# Mutational analysis of a minibinder against an antibiotic biosynthesis monooxygenase

The target is an antibiotic biosynthesis monooxygenase from Pseudomonadota.

Target sequence: MYAVIFRARIANLDEEYVRLAAQLRQLAFEKYGCLDFIALSEGEQELAISYWPDEDAIVAWKADPLHRHAQQQGRKLWYQDYQVQVVKVTRQYPALQ

Starting minibinder sequence: MSFLEEMKERDLGRAKTEKQRRVVEEEYENMREFLKKRGIDPESEIGKRRLRFLDSILRAYLR

Folding the sequences together gives this model.
């Protein structure tokens, strides 16, 4: 299982951000096999963490045309800066058994 | 009051302009129609997860 960690400093969020963010998160679950998604913001900071079964799912997700458009808008309008980390989940607690 | 209506009212309380209020109203209406079209109960765990997700987006927008 893999996690994608997105961290950004917010510049300006607009109506397109709201619409695209909602659509993309639905698309990630329904088409690309996203397992879970958590997002929080405080002040100028945005944090989003998504969970994926494998790296192939993440690669397919990043190649999605709507996702690529949103990445362009993020660089151009929404964020001062951001970083993305792809990490492997090696242990998970609590054990659900 | 339903879970959806509670979330919507809290986000409306964060809106500072009429434009922001319209965005909140529109996105909750879009989510209500999305859940209805898919047969997802807004009070279910899946429905609540979708609504919390919308709330997180709006909280970032309305900050």
């Amino acid at each position: 299982m893999y996690a994608v960690i997105f961290r950004a400093r917010i510049a300006n969020l607009d109506e397109e951000y709201v619409r695209l963010a909602a659509q993309l998160r639905q698309l990630a679950f329904e088409k690309y096999g996203c397992l879970d998604f958590i997002a929080l913001s405080e002040g100028e900071q945005e944090l989003a963490i998504s969970y994926w079964p494998d790296e192939d799912a993440i690669v397919a997700w990043k190649a999605d045309p709507l996702h690529r458009h949103a990445q362009q808008q993020g660089r151009k309008l929404w964020y001062q800066d951001y970083q993305v980390q792809v990490v492997k989940v090696t242990r998970q607690y609590p054990a659900l058994q | 009051m339903s879970f959806l209506e509670e979330m919507k009212e809290r986000d409306l309380g964060r809106a500072k302009t009429e434009k922001q209020r319209r965005v909140v109203e529109e996105e909750y209406e879009n989510m209500r129609e999305f859940l209805k079209k898919r047969g997802i109960d807004p009070e279910s765990e899946i429905g609540k997860r979708r609504l919390r997700f919308l709330d997180s987006i709006l909280r970032a927008y309305l900050r």

All structures and effects on binding described here are computed predictions, and none has been measured in an experiment.

## 1. R38K, Y61A and R63P

With R38K, Y61A and R63P, predicted affinity falls far below that of the starting design, which remains the template. In the template, binder R38 forms a salt bridge with target E30, and binder Y61 lies against target L13, D14 and V18. Binder R63 touches target I10 and hydrogen-bonds to the backbone of target G43.

The candidate cannot be placed reliably on the target. Removing an aromatic ring from a largely nonpolar patch is a plausible cause, but the shorter lysine and the rigid proline may also contribute.

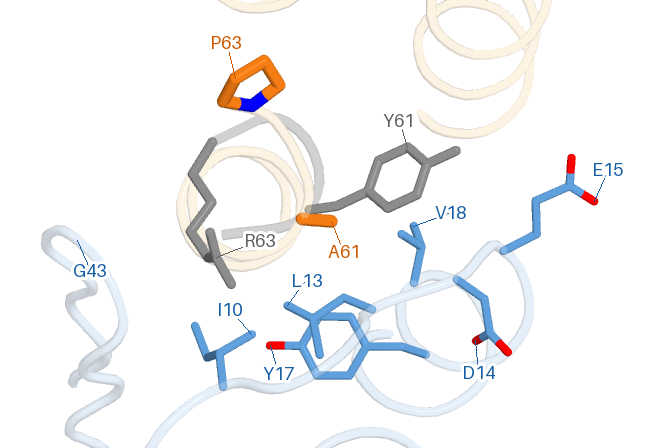
Y61A and R63P, overlaid on the template's pose, with old side chains in gray, new ones in orange and target residues, including I10, L13, D14, V18 and G43, in blue. These views use one predicted model apiece and draw its polar contacts as dashes; only those that persist from model to model count as bonds in the text.

## 2. D11M and P42E

The candidate carrying D11M and P42E scores above the template and replaces it. Neither binder position 11, in helix 1, nor position 42, in a loop, makes a lasting contact with the target before or after mutation. The contacts therefore do not explain the gain, which cannot be assigned to either mutation alone.

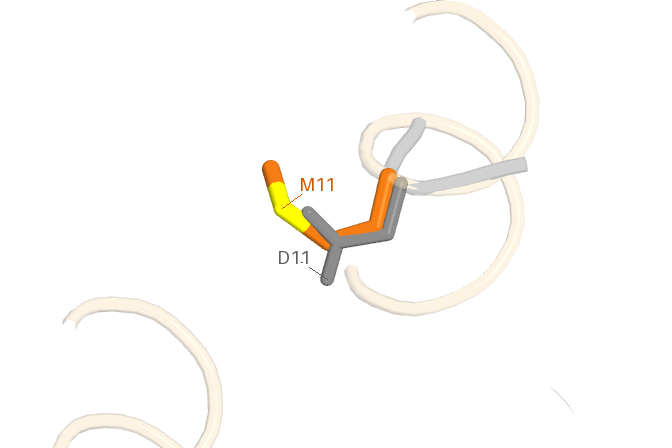
D11M in the binder, with no target residue near enough to be drawn.

## 3. F53K

F53K is expected to reduce affinity sharply and is not retained. Binder F53, in helix 3, rests against target R25 and F37, whereas the lysine candidate has no dependable binding mode. Lysine removes the aromatic surface and would bring a positive charge close to the target arginine, so lost packing and repulsion are both reasonable explanations.

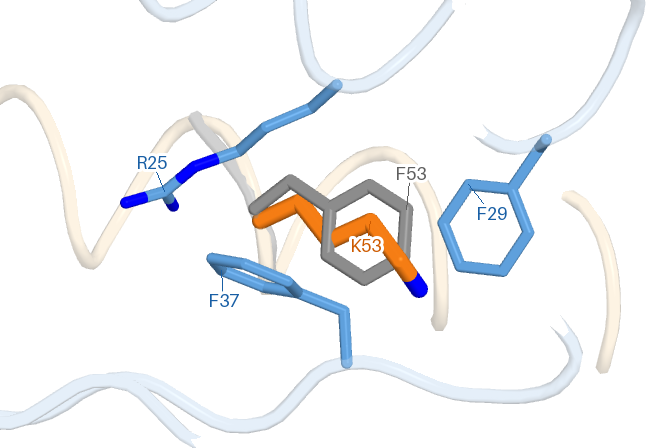
F53K beside target R25, F29 and F37.

## 4. G13R

Predicted affinity is essentially unchanged by G13R, and the template keeps its glycine. Neither residue engages the target from this position in binder helix 1, which is consistent with a large, charged side chain making little difference.

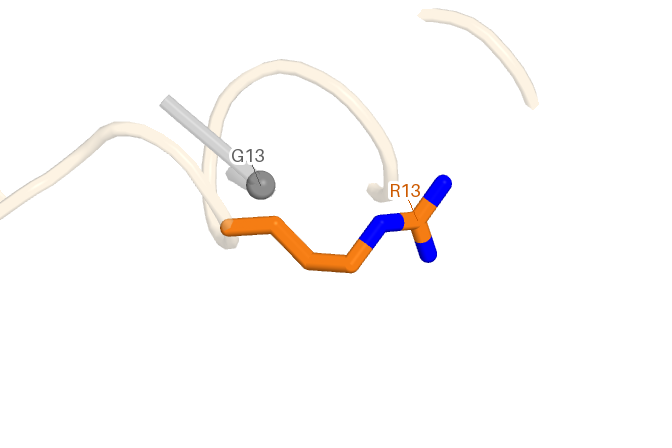
G13R in the binder, with no target residue within drawing range.

## 5. F53Q

With F53Q, predicted affinity rises substantially, and this candidate becomes the template. Binder Q53 preserves the packing that phenylalanine made against target R25 and F37 and extends it to target F29. It also forms hydrogen bonds to target R25 and to the backbone of target F37.

The site thus offers polar partners among its aromatic rings. A neutral amide can both donate and accept hydrogen bonds, which probably lets glutamine satisfy groups that phenylalanine cannot, without the positive charge of lysine.

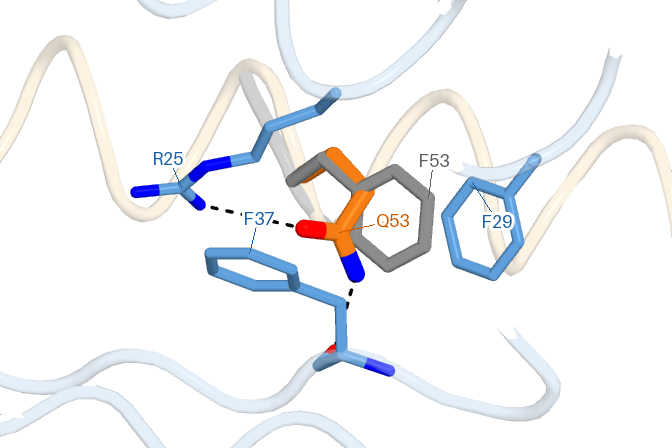
F53Q with target R25, F29 and F37.

## 6. E9A and V23L

Together, E9A and V23L give a lower predicted affinity, and neither is kept. Binder position 9, in helix 1, has no persistent target contact in either form. In helix 2, binder L23 touches target E15 and V18 just as valine does, but nearby binder K19 no longer packs against target E15.

The larger leucine may disturb its neighbour, although an effect of E9A on the binder itself cannot be excluded.

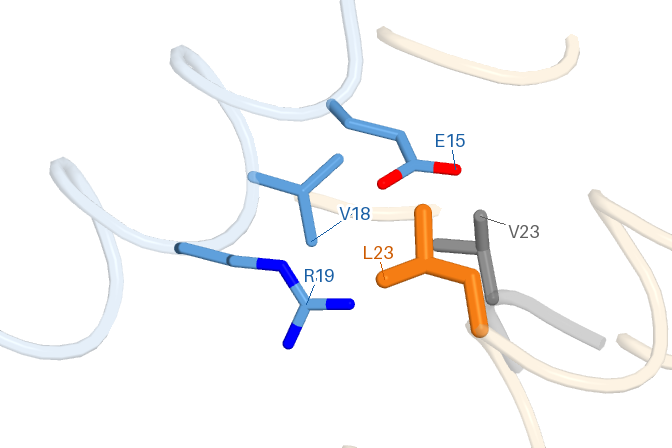
V23L near target E15, V18 and R19.

## 7. D55E

The D55E candidate scores level with the template and is not adopted. Although binder position 55 lies in helix 3 between interface residues, neither aspartate nor glutamate holds a contact with the target. Lengthening the side chain while preserving its charge appears to matter little here.

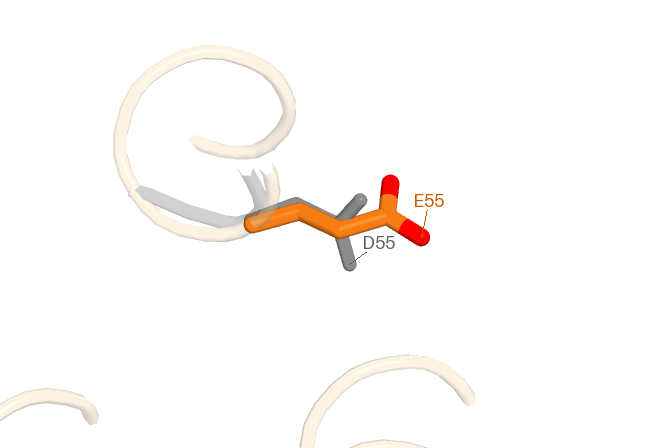
D55E in the binder, with no target residue close enough to appear.

## 8. F34M

F34M leaves predicted affinity about where it was, so the template stands. Binder F34, in helix 2, contacts target Q26 and E30, and methionine keeps only the contact with Q26. Meanwhile, binder R38 gains packing against target E30, and binder R50 gains a hydrogen bond to target Q26. These adjustments may compensate for exchanging the ring for a flexible nonpolar chain.

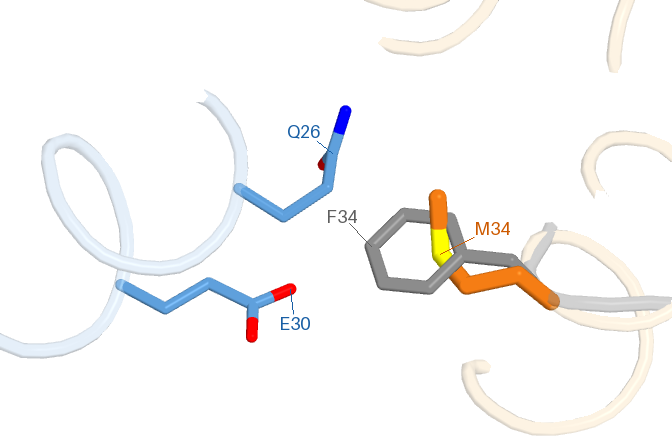
F34M next to target Q26 and E30.

## 9. V23L and E27Q

Combining V23L with E27Q produces no appreciable change in predicted affinity, and the pair is not carried forward. Binder L23 keeps the contacts of valine with target E15 and V18 and also reaches target R19. Binder Q27 lies against target V18, as the glutamate does.

Elsewhere, binder E26 gains a salt bridge with target R19. However, binder Q53 loses its hydrogen bond and packing with target R25, and binder A60 loses contact with target Y17. Gains on helix 2 may therefore offset losses on helix 3.

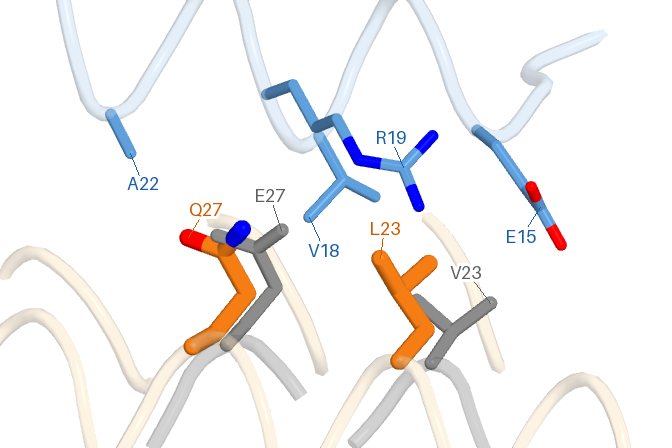
V23L and E27Q with target E15, V18, R19 and A22.

## 10. E27Q, N30E and M31V

For E27Q, N30E and M31V, all in binder helix 2, predicted affinity is higher, and all three mutations enter the template. Binder position 27 still touches target V18, and binder position 30 makes no stable contact before or after. Binder M31 grazes target Q26, whereas valine has no lasting contact, and binder F34 stops packing against target E30.

These contact changes offer no clear reason for the improvement. E27Q also occurs in the neutral candidate 9, but neither candidate isolates it, so the gain belongs to the combination.

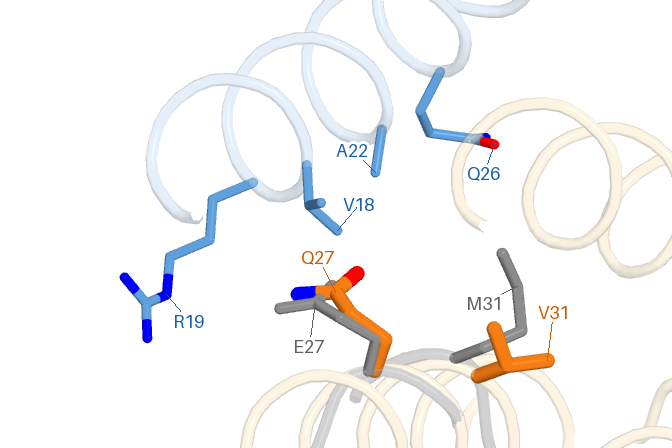
E27Q and M31V with target V18, R19, A22 and Q26.

## 11. E26Y

E26Y scores below the template and is set aside. In the current template, binder E26 in helix 2 forms a salt bridge with target R19, whereas tyrosine finds no stable partner on the target. The loss of this charge pair is the likely cause, since the neutral ring supplies no packing in return.

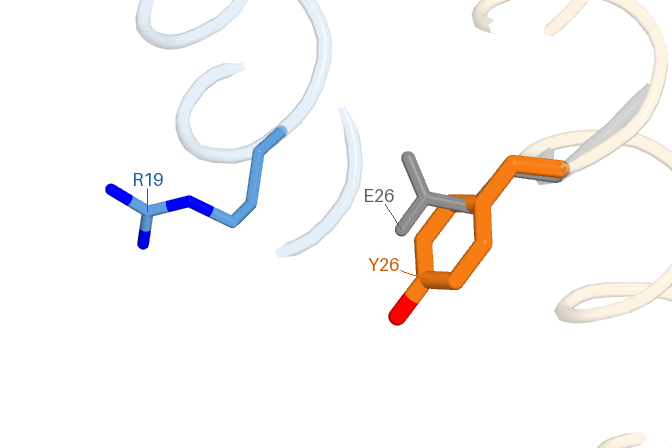
E26Y beside target R19.

## 12. F34S, R49V and Y61V

When F34S, R49V and Y61V are combined, predicted affinity falls steeply, and the template is retained. Binder F34 normally lies against target Q26, binder R49 against target F29, and binder Y61 against target L13, D14 and V18. No reliable complex is predicted for the candidate.

Each mutation shortens a contacting side chain, which probably removes packing at several sites at once. This candidate and candidate 1 both lack Y61, suggesting that the ring matters, although neither tests it alone.

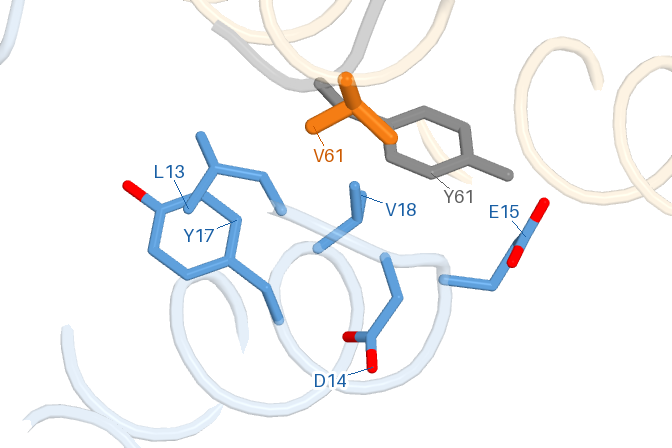
Y61V with target L13, D14, E15, Y17 and V18.

## 13. Q27E and Q53F

Q27E and Q53F, which restore two starting residues, are expected to reduce affinity greatly, so both glutamines stay. Binder position 27 keeps its contact with target V18. Binder F53 packs against target A21, R25, F37 and A39, but lacks the glutamine's contact with target F29 and its hydrogen bonds to target R25 and the F37 backbone.

Neighbouring contacts also change. Binder S56 exchanges its hydrogen bond to target R25 for one to the backbone of target A39, and binder R50 approaches the like charge of target R25. Binder R49 loses contact with target F29, as does binder I57 with target A22. Given candidate 5, Q53F is probably the main cause, though Q27E may contribute.

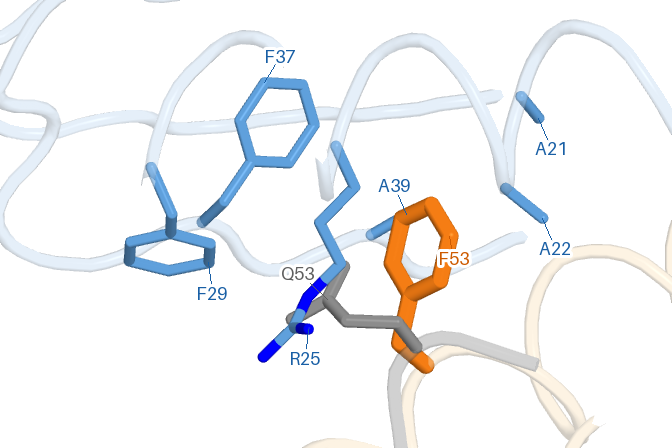
Q53F among target A21, A22, R25, F29, F37 and A39.

## 14. K19N and I57Y

The candidate with K19N and I57Y scores far below the template and is discarded. Binder K19, in helix 2, touches target E15, while binder I57, in helix 3, nestles among target Y17, V18, A21, A22 and R25. The placement of the mutated binder is too uncertain to assign new contacts.

Isoleucine appears well matched to the surface around the two target alanines, where a longer tyrosine with a polar tip may not fit. The effect of shortening binder K19 cannot be separated from this.

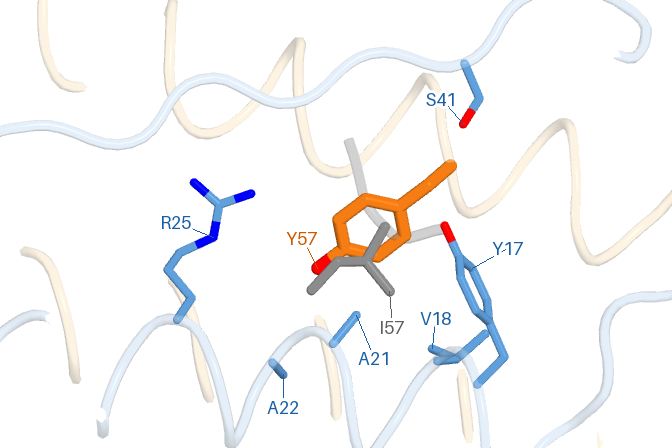
I57Y with target Y17, V18, A21, A22, R25 and S41.

## 15. R50F

With R50F, predicted affinity is much lower, and the arginine is kept. Binder R50, in helix 3, only brushes target Q26, whereas phenylalanine settles against target F29. Binder F34 and R38 both gain packing against target E30, but binder Q53 loses its hydrogen bond to target R25.

The new ring may perturb the neighbouring glutamine site. However, candidate 9 loses the same hydrogen bond without a net penalty, so the contacts explain the size of this drop only in part.

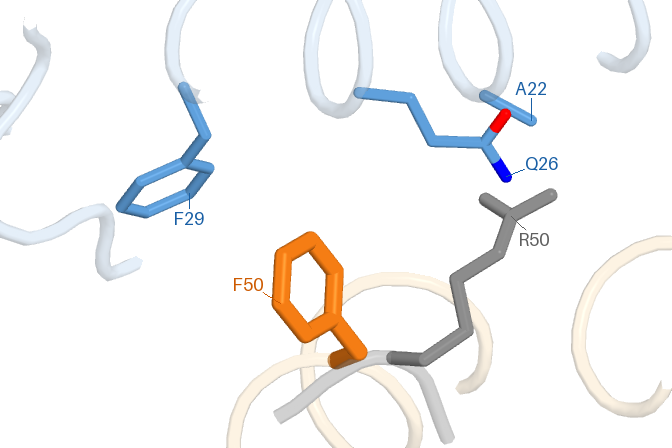
R50F near target A22, Q26 and F29.

## 16. Q53Y and L58Q

After Q53Y and L58Q, predicted affinity falls a long way, and neither mutation is adopted. Binder Y53 still packs against target F29 and F37 and has a backbone hydrogen bond with target R25. It lacks the glutamine's packing against R25 and its hydrogen bond to the F37 backbone. Binder R49 also loses contact with target F29.

Further along helix 3, binder L58 rests on target V18, which glutamine scarcely reaches. A bulky ring at position 53 and a polar group in place of leucine could each account for part of the loss.

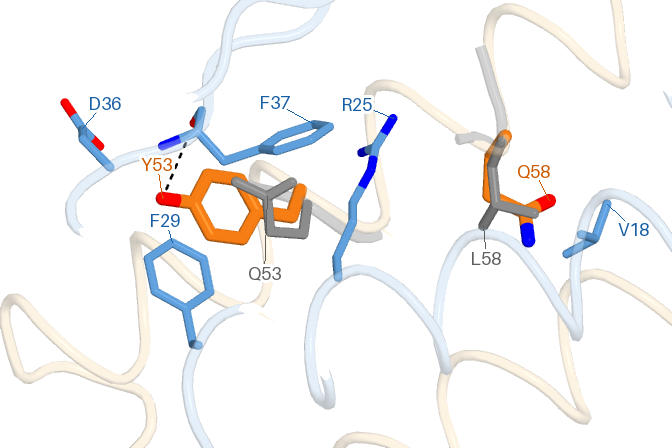
Q53Y and L58Q with target V18, R25, F29, D36 and F37.

## 17. S56F and A60S

S56F together with A60S is expected to reduce affinity, and the template is unchanged. Binder S56, in helix 3, hydrogen-bonds to target R25 and touches target A39. Phenylalanine packs against target I38 and A39 but cannot make that bond. Binder S60 keeps the alanine's contact with target Y17 and adds a hydrogen bond to target S41.

The new contacts apparently fail to make up for the lost bond to target R25, although the mutations are not tested separately.

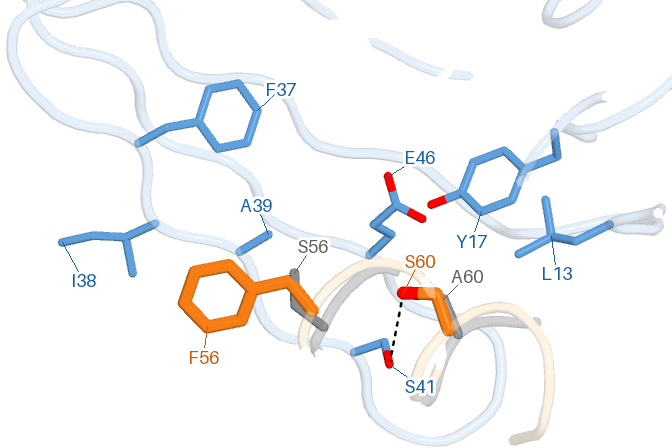
S56F and A60S with target residues including Y17, I38, A39 and S41.

## Final design and interface requirements

The best design is candidate 10, which carries D11M, E27Q, N30E, M31V, P42E and F53Q. Its predicted affinity is far higher than that of the starting design, and its interface is modelled with confidence.

Final sequence: MSFLEEMKERMLGRAKTEKQRRVVEEQYEEVREFLKKRGIDEESEIGKRRLRQLDSILRAYLR

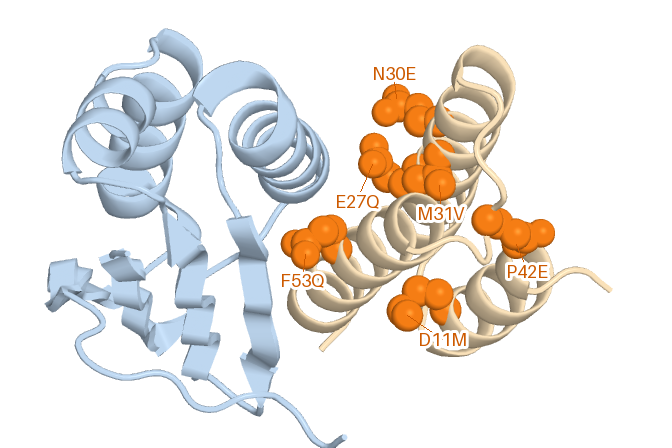
The final complex, with the target in pale blue, the binder in pale orange and side chains that differ from the start as orange spheres.

The predictions favor a binder whose helix 3 combines nonpolar packing with well-placed hydrogen bonds. The clearest preference is for glutamine at binder position 53, bonding to target R25 and the F37 backbone while lying against target F29 and F37. A small hydroxyl side chain at binder position 56 also appears to suit target R25. Aliphatic binder I57 and L58 and aromatic Y61 cover the surface around target V18, although the evidence for positions 56, 57, 58 and 61 comes from combined mutations.

On helix 2, the predictions favor an acidic residue at binder position 26, opposite target R19. Binder R38 retains its salt bridge with target E30, and binder position 34 accepts phenylalanine or methionine against target Q26.

The predictions disfavor lysine or an aromatic ring in place of binder Q53, and phenylalanine in place of R50. Combinations that enlarge positions 56 or 57, make position 58 polar or shrink position 61 also score below their templates. Around target R25, added aromatic packing is predicted to be a poor substitute for neutral polar side chains that can form hydrogen bonds.